Client: Which surface does my minibinder cover? The target is a BolA domain protein from leotiomyceta, and the binder has 64 residues.

Target sequence: MSEPSGVSAEGLKVKITDLLNASYVEIEDMSGGCGQAFSAVIVSPQFEKKTTLARHRLVNGALKTEIAAIHAWTPKCYTPEQWQKQKEDGKEAVAPGKNTTGEVVDGTSA

Starting binder: GYRRLLRRMKRDVLRLRRERGMKWVDAAHDVAEYYLKRARSERERRMVNDALEEIMVWQFRVLQ

Consultant: It covers a helical patch on the target, including T52, L53, H56 and R57, and the neighbouring strand from A72 to T74. The binder's second helix meets the patch, and its third reaches across both. Every structure and outcome we discuss is a computed prediction, with no measurement behind it.

Client: The first round is D50E/M56G, in the binder's third helix. D50 has no regular partner, while M56 rests on target T74 and hydrogen-bonds to it through the backbone. Is this variant a weaker or stronger partner?

Consultant: Weaker, the prediction suggests, so the start remains the running best. No reliable bound arrangement emerges. Glycine probably costs packing and loosens the helix, though the two replacements are not separated.

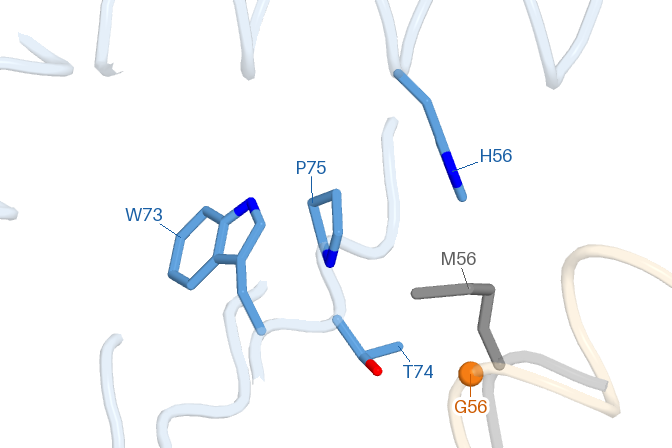
M56G is shown near target H56, W73, T74 and P75, with the old side chain gray, the new residue orange and the target's residues blue. Here and below, any dashes link polar atoms that lie close in one sampled model; the text counts only contacts that most of the models share.

Client: Binder L36, in the second helix, lies against target L53. Explain what L36E does to binding.

Consultant: It enhances predicted binding and is kept. The glutamate only grazes target T51 and L53. A polar, acidic group may suit this rim of the interface better than leucine.

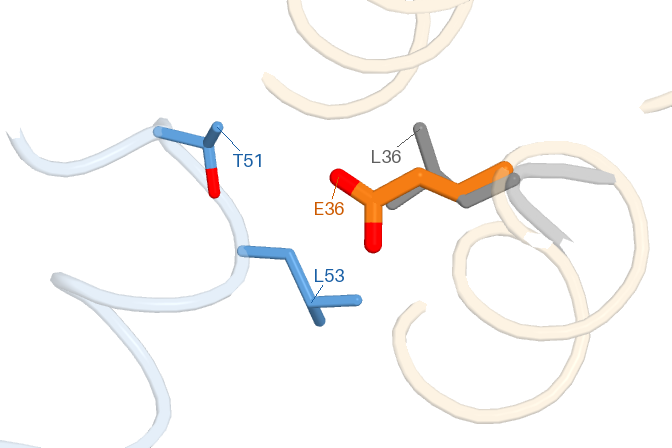
L36E is shown beside target T51 and L53.

Client: In the third helix, L52 nestles against target T52, L53 and H56, while Q59 hydrogen-bonds to target T74 and the W73 backbone. Does L52Y/Q59K render the binder less effective?

Consultant: Yes, far less in the prediction, and the pair is dropped. The binder cannot be placed with confidence. Lysine cannot both donate and accept hydrogen bonds as glutamine does, which may matter, but this round alone cannot assign blame.

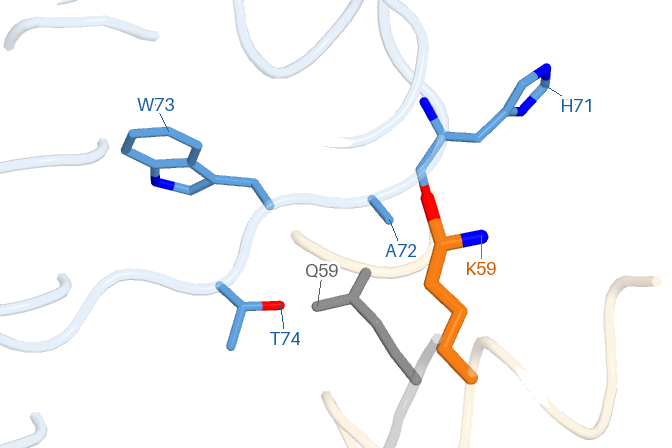
Q59K is shown with target H71, A72, W73 and T74.

Client: Second-helix H29 touches target L53 and hydrogen-bonds to H56. Third-helix N49 touches target T51 and T52 and bonds to the T52 and L53 backbone. True or false: H29S/N49D weakens binding.

Consultant: False, predicted binding strengthens, and both are carried forward. S29 only brushes target L53 and R57, and D49 keeps the T52 backbone bond. Binder V25 gains contact with target W73, while K23 loses its bond to target A68 and A32 its packing on L53. Aspartate may suit the exposed backbone amides where the target helix begins, but neither replacement earns separate credit.

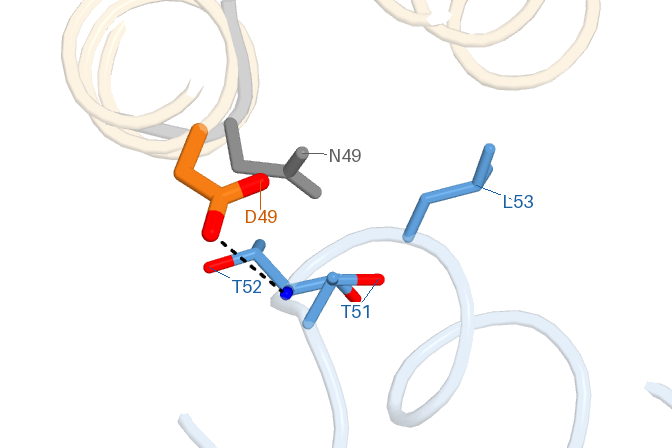
N49D is shown with target T51, T52 and L53.

Client: W24, in the second helix, has no lasting target contact. Is the W24Y variant a weaker or stronger partner?

Consultant: Stronger, by prediction, and it becomes the running best. Tyrosine makes no lasting contact either, but binder E36 now hydrogen-bonds to target T51. The benefit is presumably indirect.

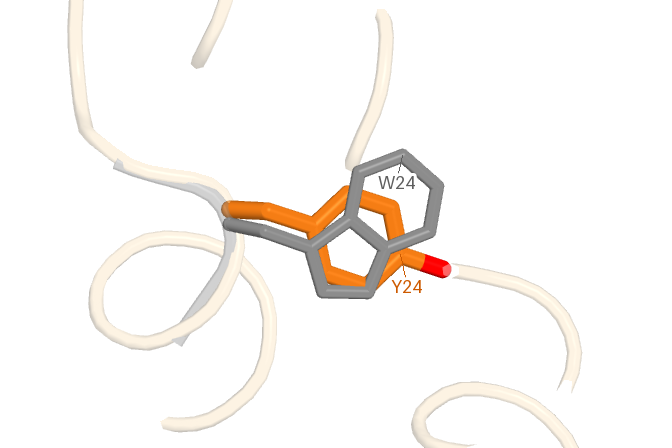
W24Y is shown with the old binder laid onto the new pose and no target residue near enough to draw.

Client: On that helix, A32 skims target L53, while E33 touches L53 and forms a salt bridge with target R57. Explain what A32V/E33Y does.

Consultant: It impairs predicted binding and is set aside. Both new side chains lean on target L53, and tyrosine also on R57. However, binder positions 30 and 33 lose their salt bridges to R57, and E36 its bond to T51. The added packing probably fails to repay those polar losses.

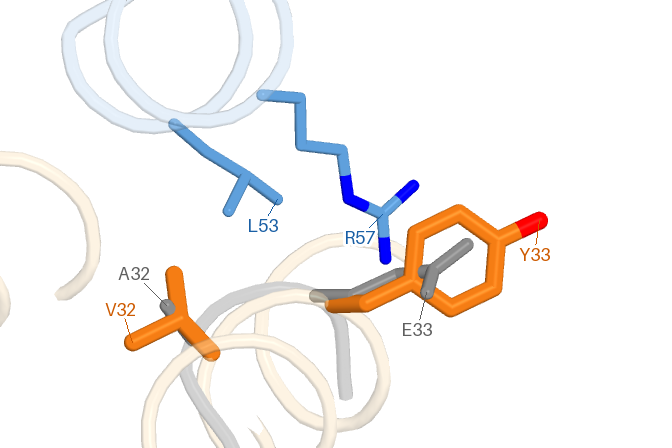
A32V/E33Y is shown with target L53 and R57.

Client: L63, at the end of the third helix, touches target H71 and bonds to it through the backbone. Does L63F make the binder less effective?

Consultant: Yes, much less as modelled, so leucine stays. The ring contacts target H71 and A72, but the binder shifts, losing that backbone bond and E36's bond to target T51. The ring may be too bulky to fit without displacing the helix.

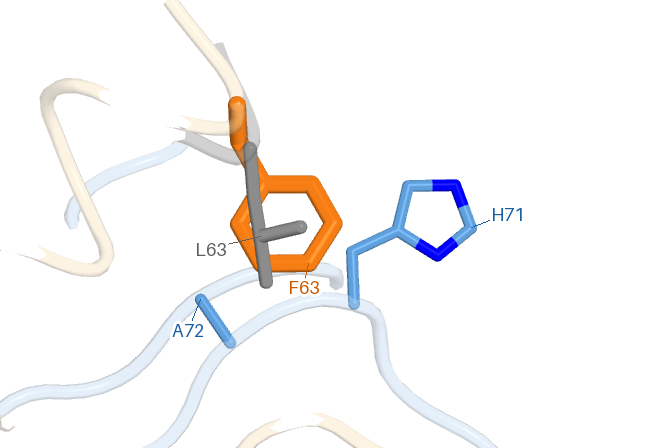
L63F is shown by target H71 and A72, with the old binder overlaid on the new pose.

Client: K10, in the first helix, has no steady partner on the target. True or false: K10E weakens binding.

Consultant: True, the predicted loss is large, and lysine stays. Glutamate finds no partner either, yet binder L63 loses its hold on target H71. The contacts do not explain this distant effect.

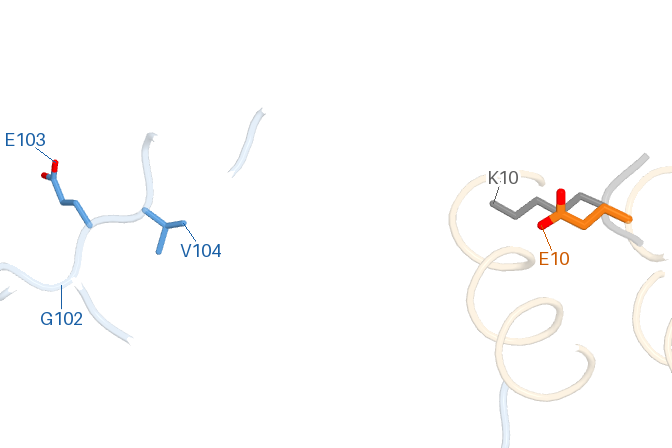
K10E is shown with target G102, E103 and V104.

Client: Binder S29 now bonds through its backbone to target R57, and D49 touches target T51 and T52, bonding to the latter's backbone. Is the S29H/D49N reversal a weaker or stronger partner?

Consultant: Apparently neither, in the prediction, so S29 and D49 stay. Histidine regains target L53 and H56, asparagine regains the L53 backbone bond, and binder A32 settles against L53. With Y24 present, the two pairs seem to offer comparable solutions.

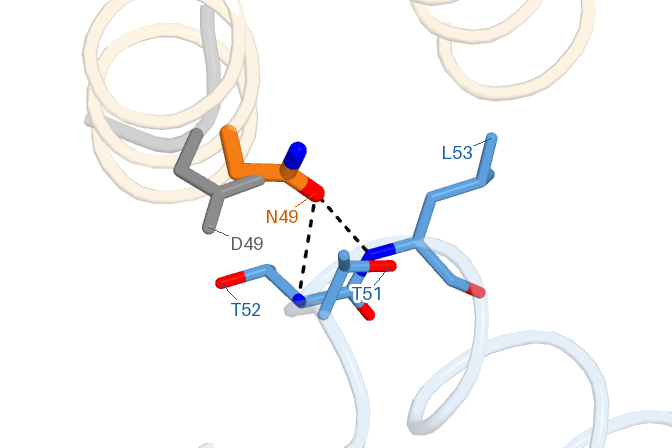
D49N is shown with target T51, T52 and L53.

Client: Binder E36 hydrogen-bonds to target T51, and D49 to the T52 backbone. Explain what E36G/D49H does.

Consultant: It greatly impairs computed binding and is discarded. Glycine makes no stable contact, histidine touches target T51 through L53 and bonds to the L53 backbone instead, and the binder moves. Removing both acidic groups may unseat it from the start of the target helix.

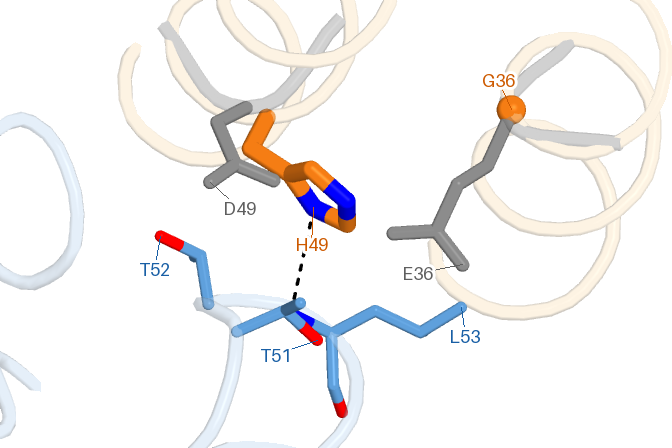
E36G/D49H is shown by target T51, T52 and L53, with the old binder overlaid on the new pose.

Client: Does E36K alone, reversing the charge of the binder residue bonded to target T51, render it less effective?

Consultant: Yes, far less by prediction, so glutamate stays. Lysine still bonds to T51 and touches target L53, but the pose changes and binder D49 loses its T51 contact and T52 backbone bond. A hydrogen bond alone seems insufficient here; charge or length probably matters too.

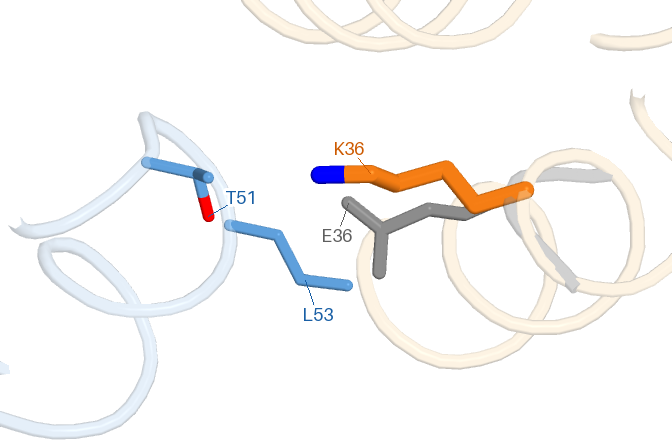
E36K is shown by target T51 and L53, with the old binder overlaid on the new pose.

Client: K23, in a binder loop, hydrogen-bonds to the backbone of target I70. True or false: K23S weakens binding.

Consultant: False; predicted binding barely shifts, and the running best keeps K23. Serine loses the bond and adds no contact, suggesting this link contributes little, perhaps because water can satisfy that backbone equally well.

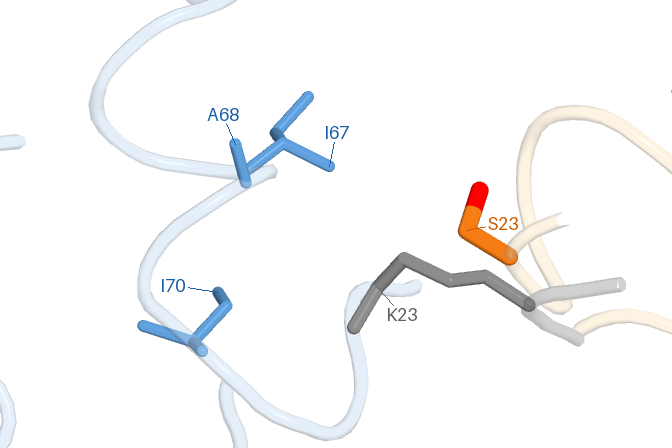
K23S is shown with target I67, A68 and I70.

Client: Binder A32 only just reaches target L53. Is the A32K variant a weaker or stronger partner?

Consultant: Much weaker, the prediction indicates, so alanine stays. No dependable pose emerges. A long, charged side chain probably fits poorly beside that hydrophobic leucine.

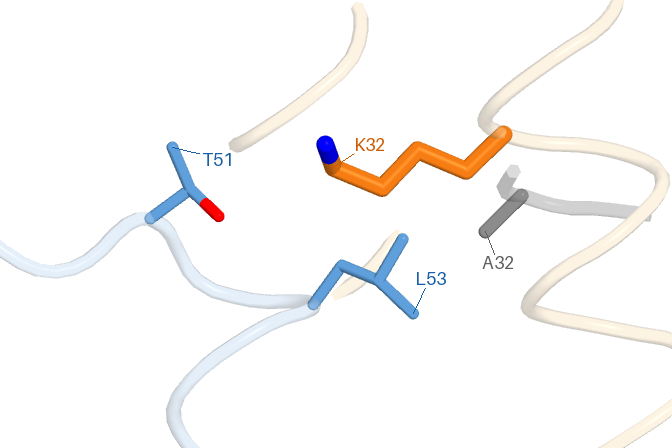
A32K is shown with target T51 and L53.

Client: Binder S29 has its backbone bond to target R57, and L52 sits against target T52, L53 and H56. Explain what S29F/L52F does.

Consultant: It sharply impairs modelled binding, and neither is kept. F29 spreads over target L53, H56, R57 and N60 without the bond, while F52 keeps only L53 and H56. Binder A32 and E36 gain contact with L53 as E33 loses it, V25 leaves target W73, and D30 loses its R57 salt bridge. Two rings together may crowd the patch.

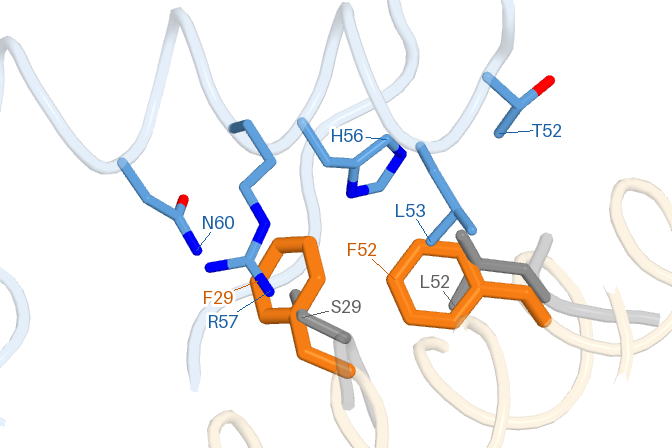
S29F/L52F is shown with target T52, L53, H56, R57 and N60.

Client: Neither E54 nor R61, in the third helix, holds a target contact. Does E54A/R61E make the binder less effective?

Consultant: No, it is predicted to be about equally effective, and the running best stands. Neither new residue engages the target, although binder D49 slips off target T51. These positions probably lie outside the working interface.

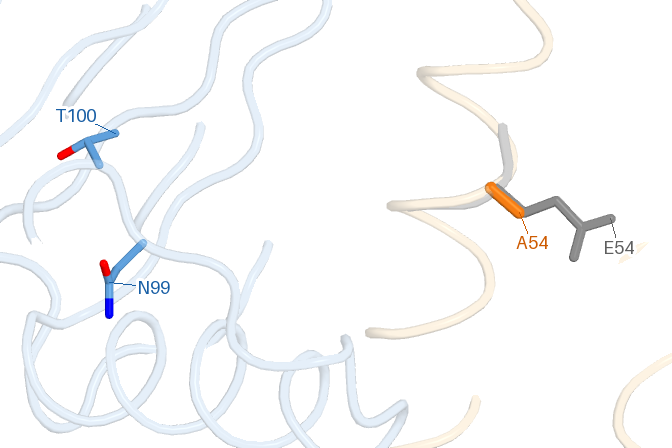
E54A is shown with target N99 and T100.

Client: First-helix R4 has no regular target contact, and binder E36 bonds to target T51. True or false: R4N/E36F weakens binding.

Consultant: True, it is expected to be far weaker, and the pair is dropped. Phenylalanine rests on T51 without the hydrogen bond, though binder D49 gains one to the target's L53 backbone. That fits a preference for glutamate at 36, but R4N may contribute.

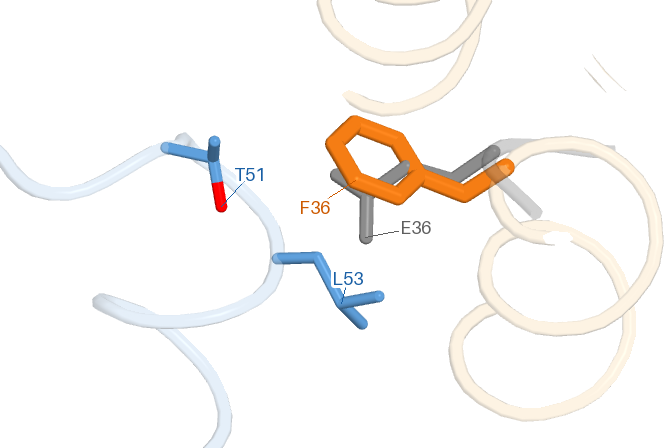
E36F is shown with target T51 and L53.

Client: Binder M56 still lies on target T74 and makes its backbone bond there. Is the M56Q variant a weaker or stronger partner?

Consultant: Far weaker, as computed, so methionine stays. Glutamine touches target H56 instead of T74, the binder is displaced, and E36 loses its bond to target T51. This spot likely needs a flexible, nonpolar side chain, since a polar one of similar size does not substitute.

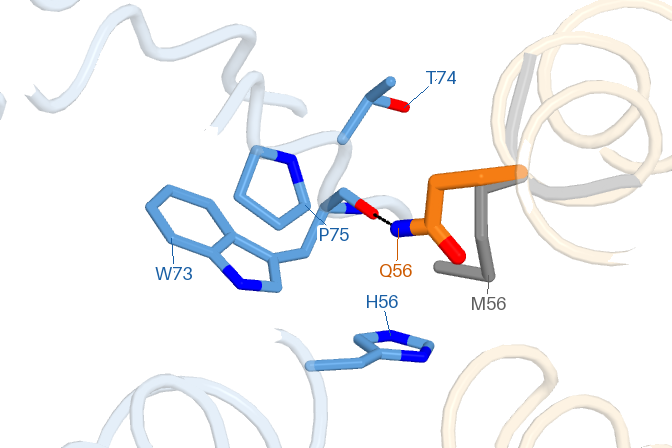
M56Q is shown by target H56, W73, T74 and P75, with the old binder overlaid on the new pose.

Client: Binder L52 contacts target T52, L53 and H56. Explain what L52Y does by itself.

Consultant: It enhances predicted binding and is kept. Tyrosine preserves those contacts and adds a hydrogen bond to H56, a plausible source of the gain. As the pose adjusts, binder S29 adds a bond to target R57, D49 bonds to the L53 backbone and A32 meets L53. Lost are binder D30's salt bridge, E33's contact with L53 and E36's bond to T51. In hindsight, Q59K probably drove the loss in L52Y/Q59K.

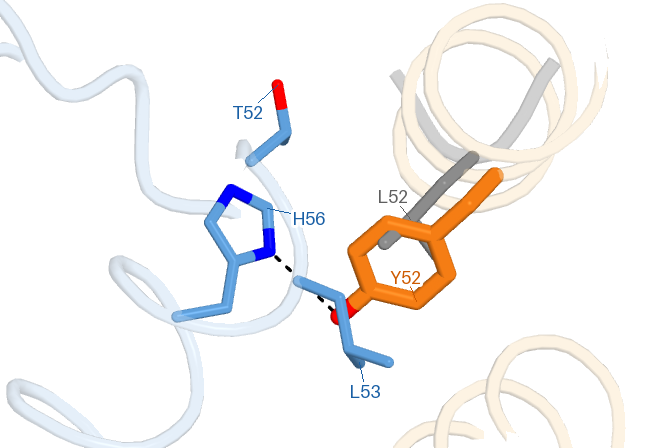
L52Y is shown with target T52, L53 and H56.

Client: Which design is best overall?

Consultant: That one, carrying W24Y/H29S/L36E/N49D/L52Y. Its predicted binding is far better than the start's, and its interface is modelled with confidence.

Final binder: GYRRLLRRMKRDVLRLRRERGMKYVDAASDVAEYYEKRARSERERRMVDDAYEEIMVWQFRVLQ

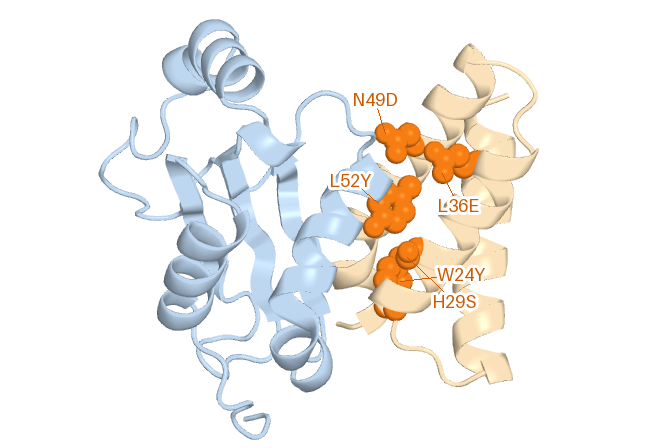
The whole final complex is shown with the target pale blue, the binder pale orange and side chains that differ from the start as orange spheres.

Client: What does this target want from a binder?

Consultant: Against the target helix, the predictions favor tyrosine at binder position 52, which both packs and bonds to H56, and aspartate or asparagine at 49 for the exposed backbone. Serine or histidine at 29, a small alanine at 32 beside target L53, and glutamate at 33 facing target R57 complete the patch, though much of that evidence comes from paired replacements. Glutamate at 36 and tyrosine at 24 are also favored, despite having no steady contact in the final complex.

Along the target strand, they favor nonpolar M56, hydrogen-bonding Q59 and leucine at 63. Binder F60, never varied, covers target M30, F38, S39, A72 and T74. Binder positions 23, 54 and 61 appear tolerant. The predictions argue against lysine at 32, 36 or probably 59, glutamine at 56, phenylalanine at 63 or at 29 and 52 together, and glutamate at 10.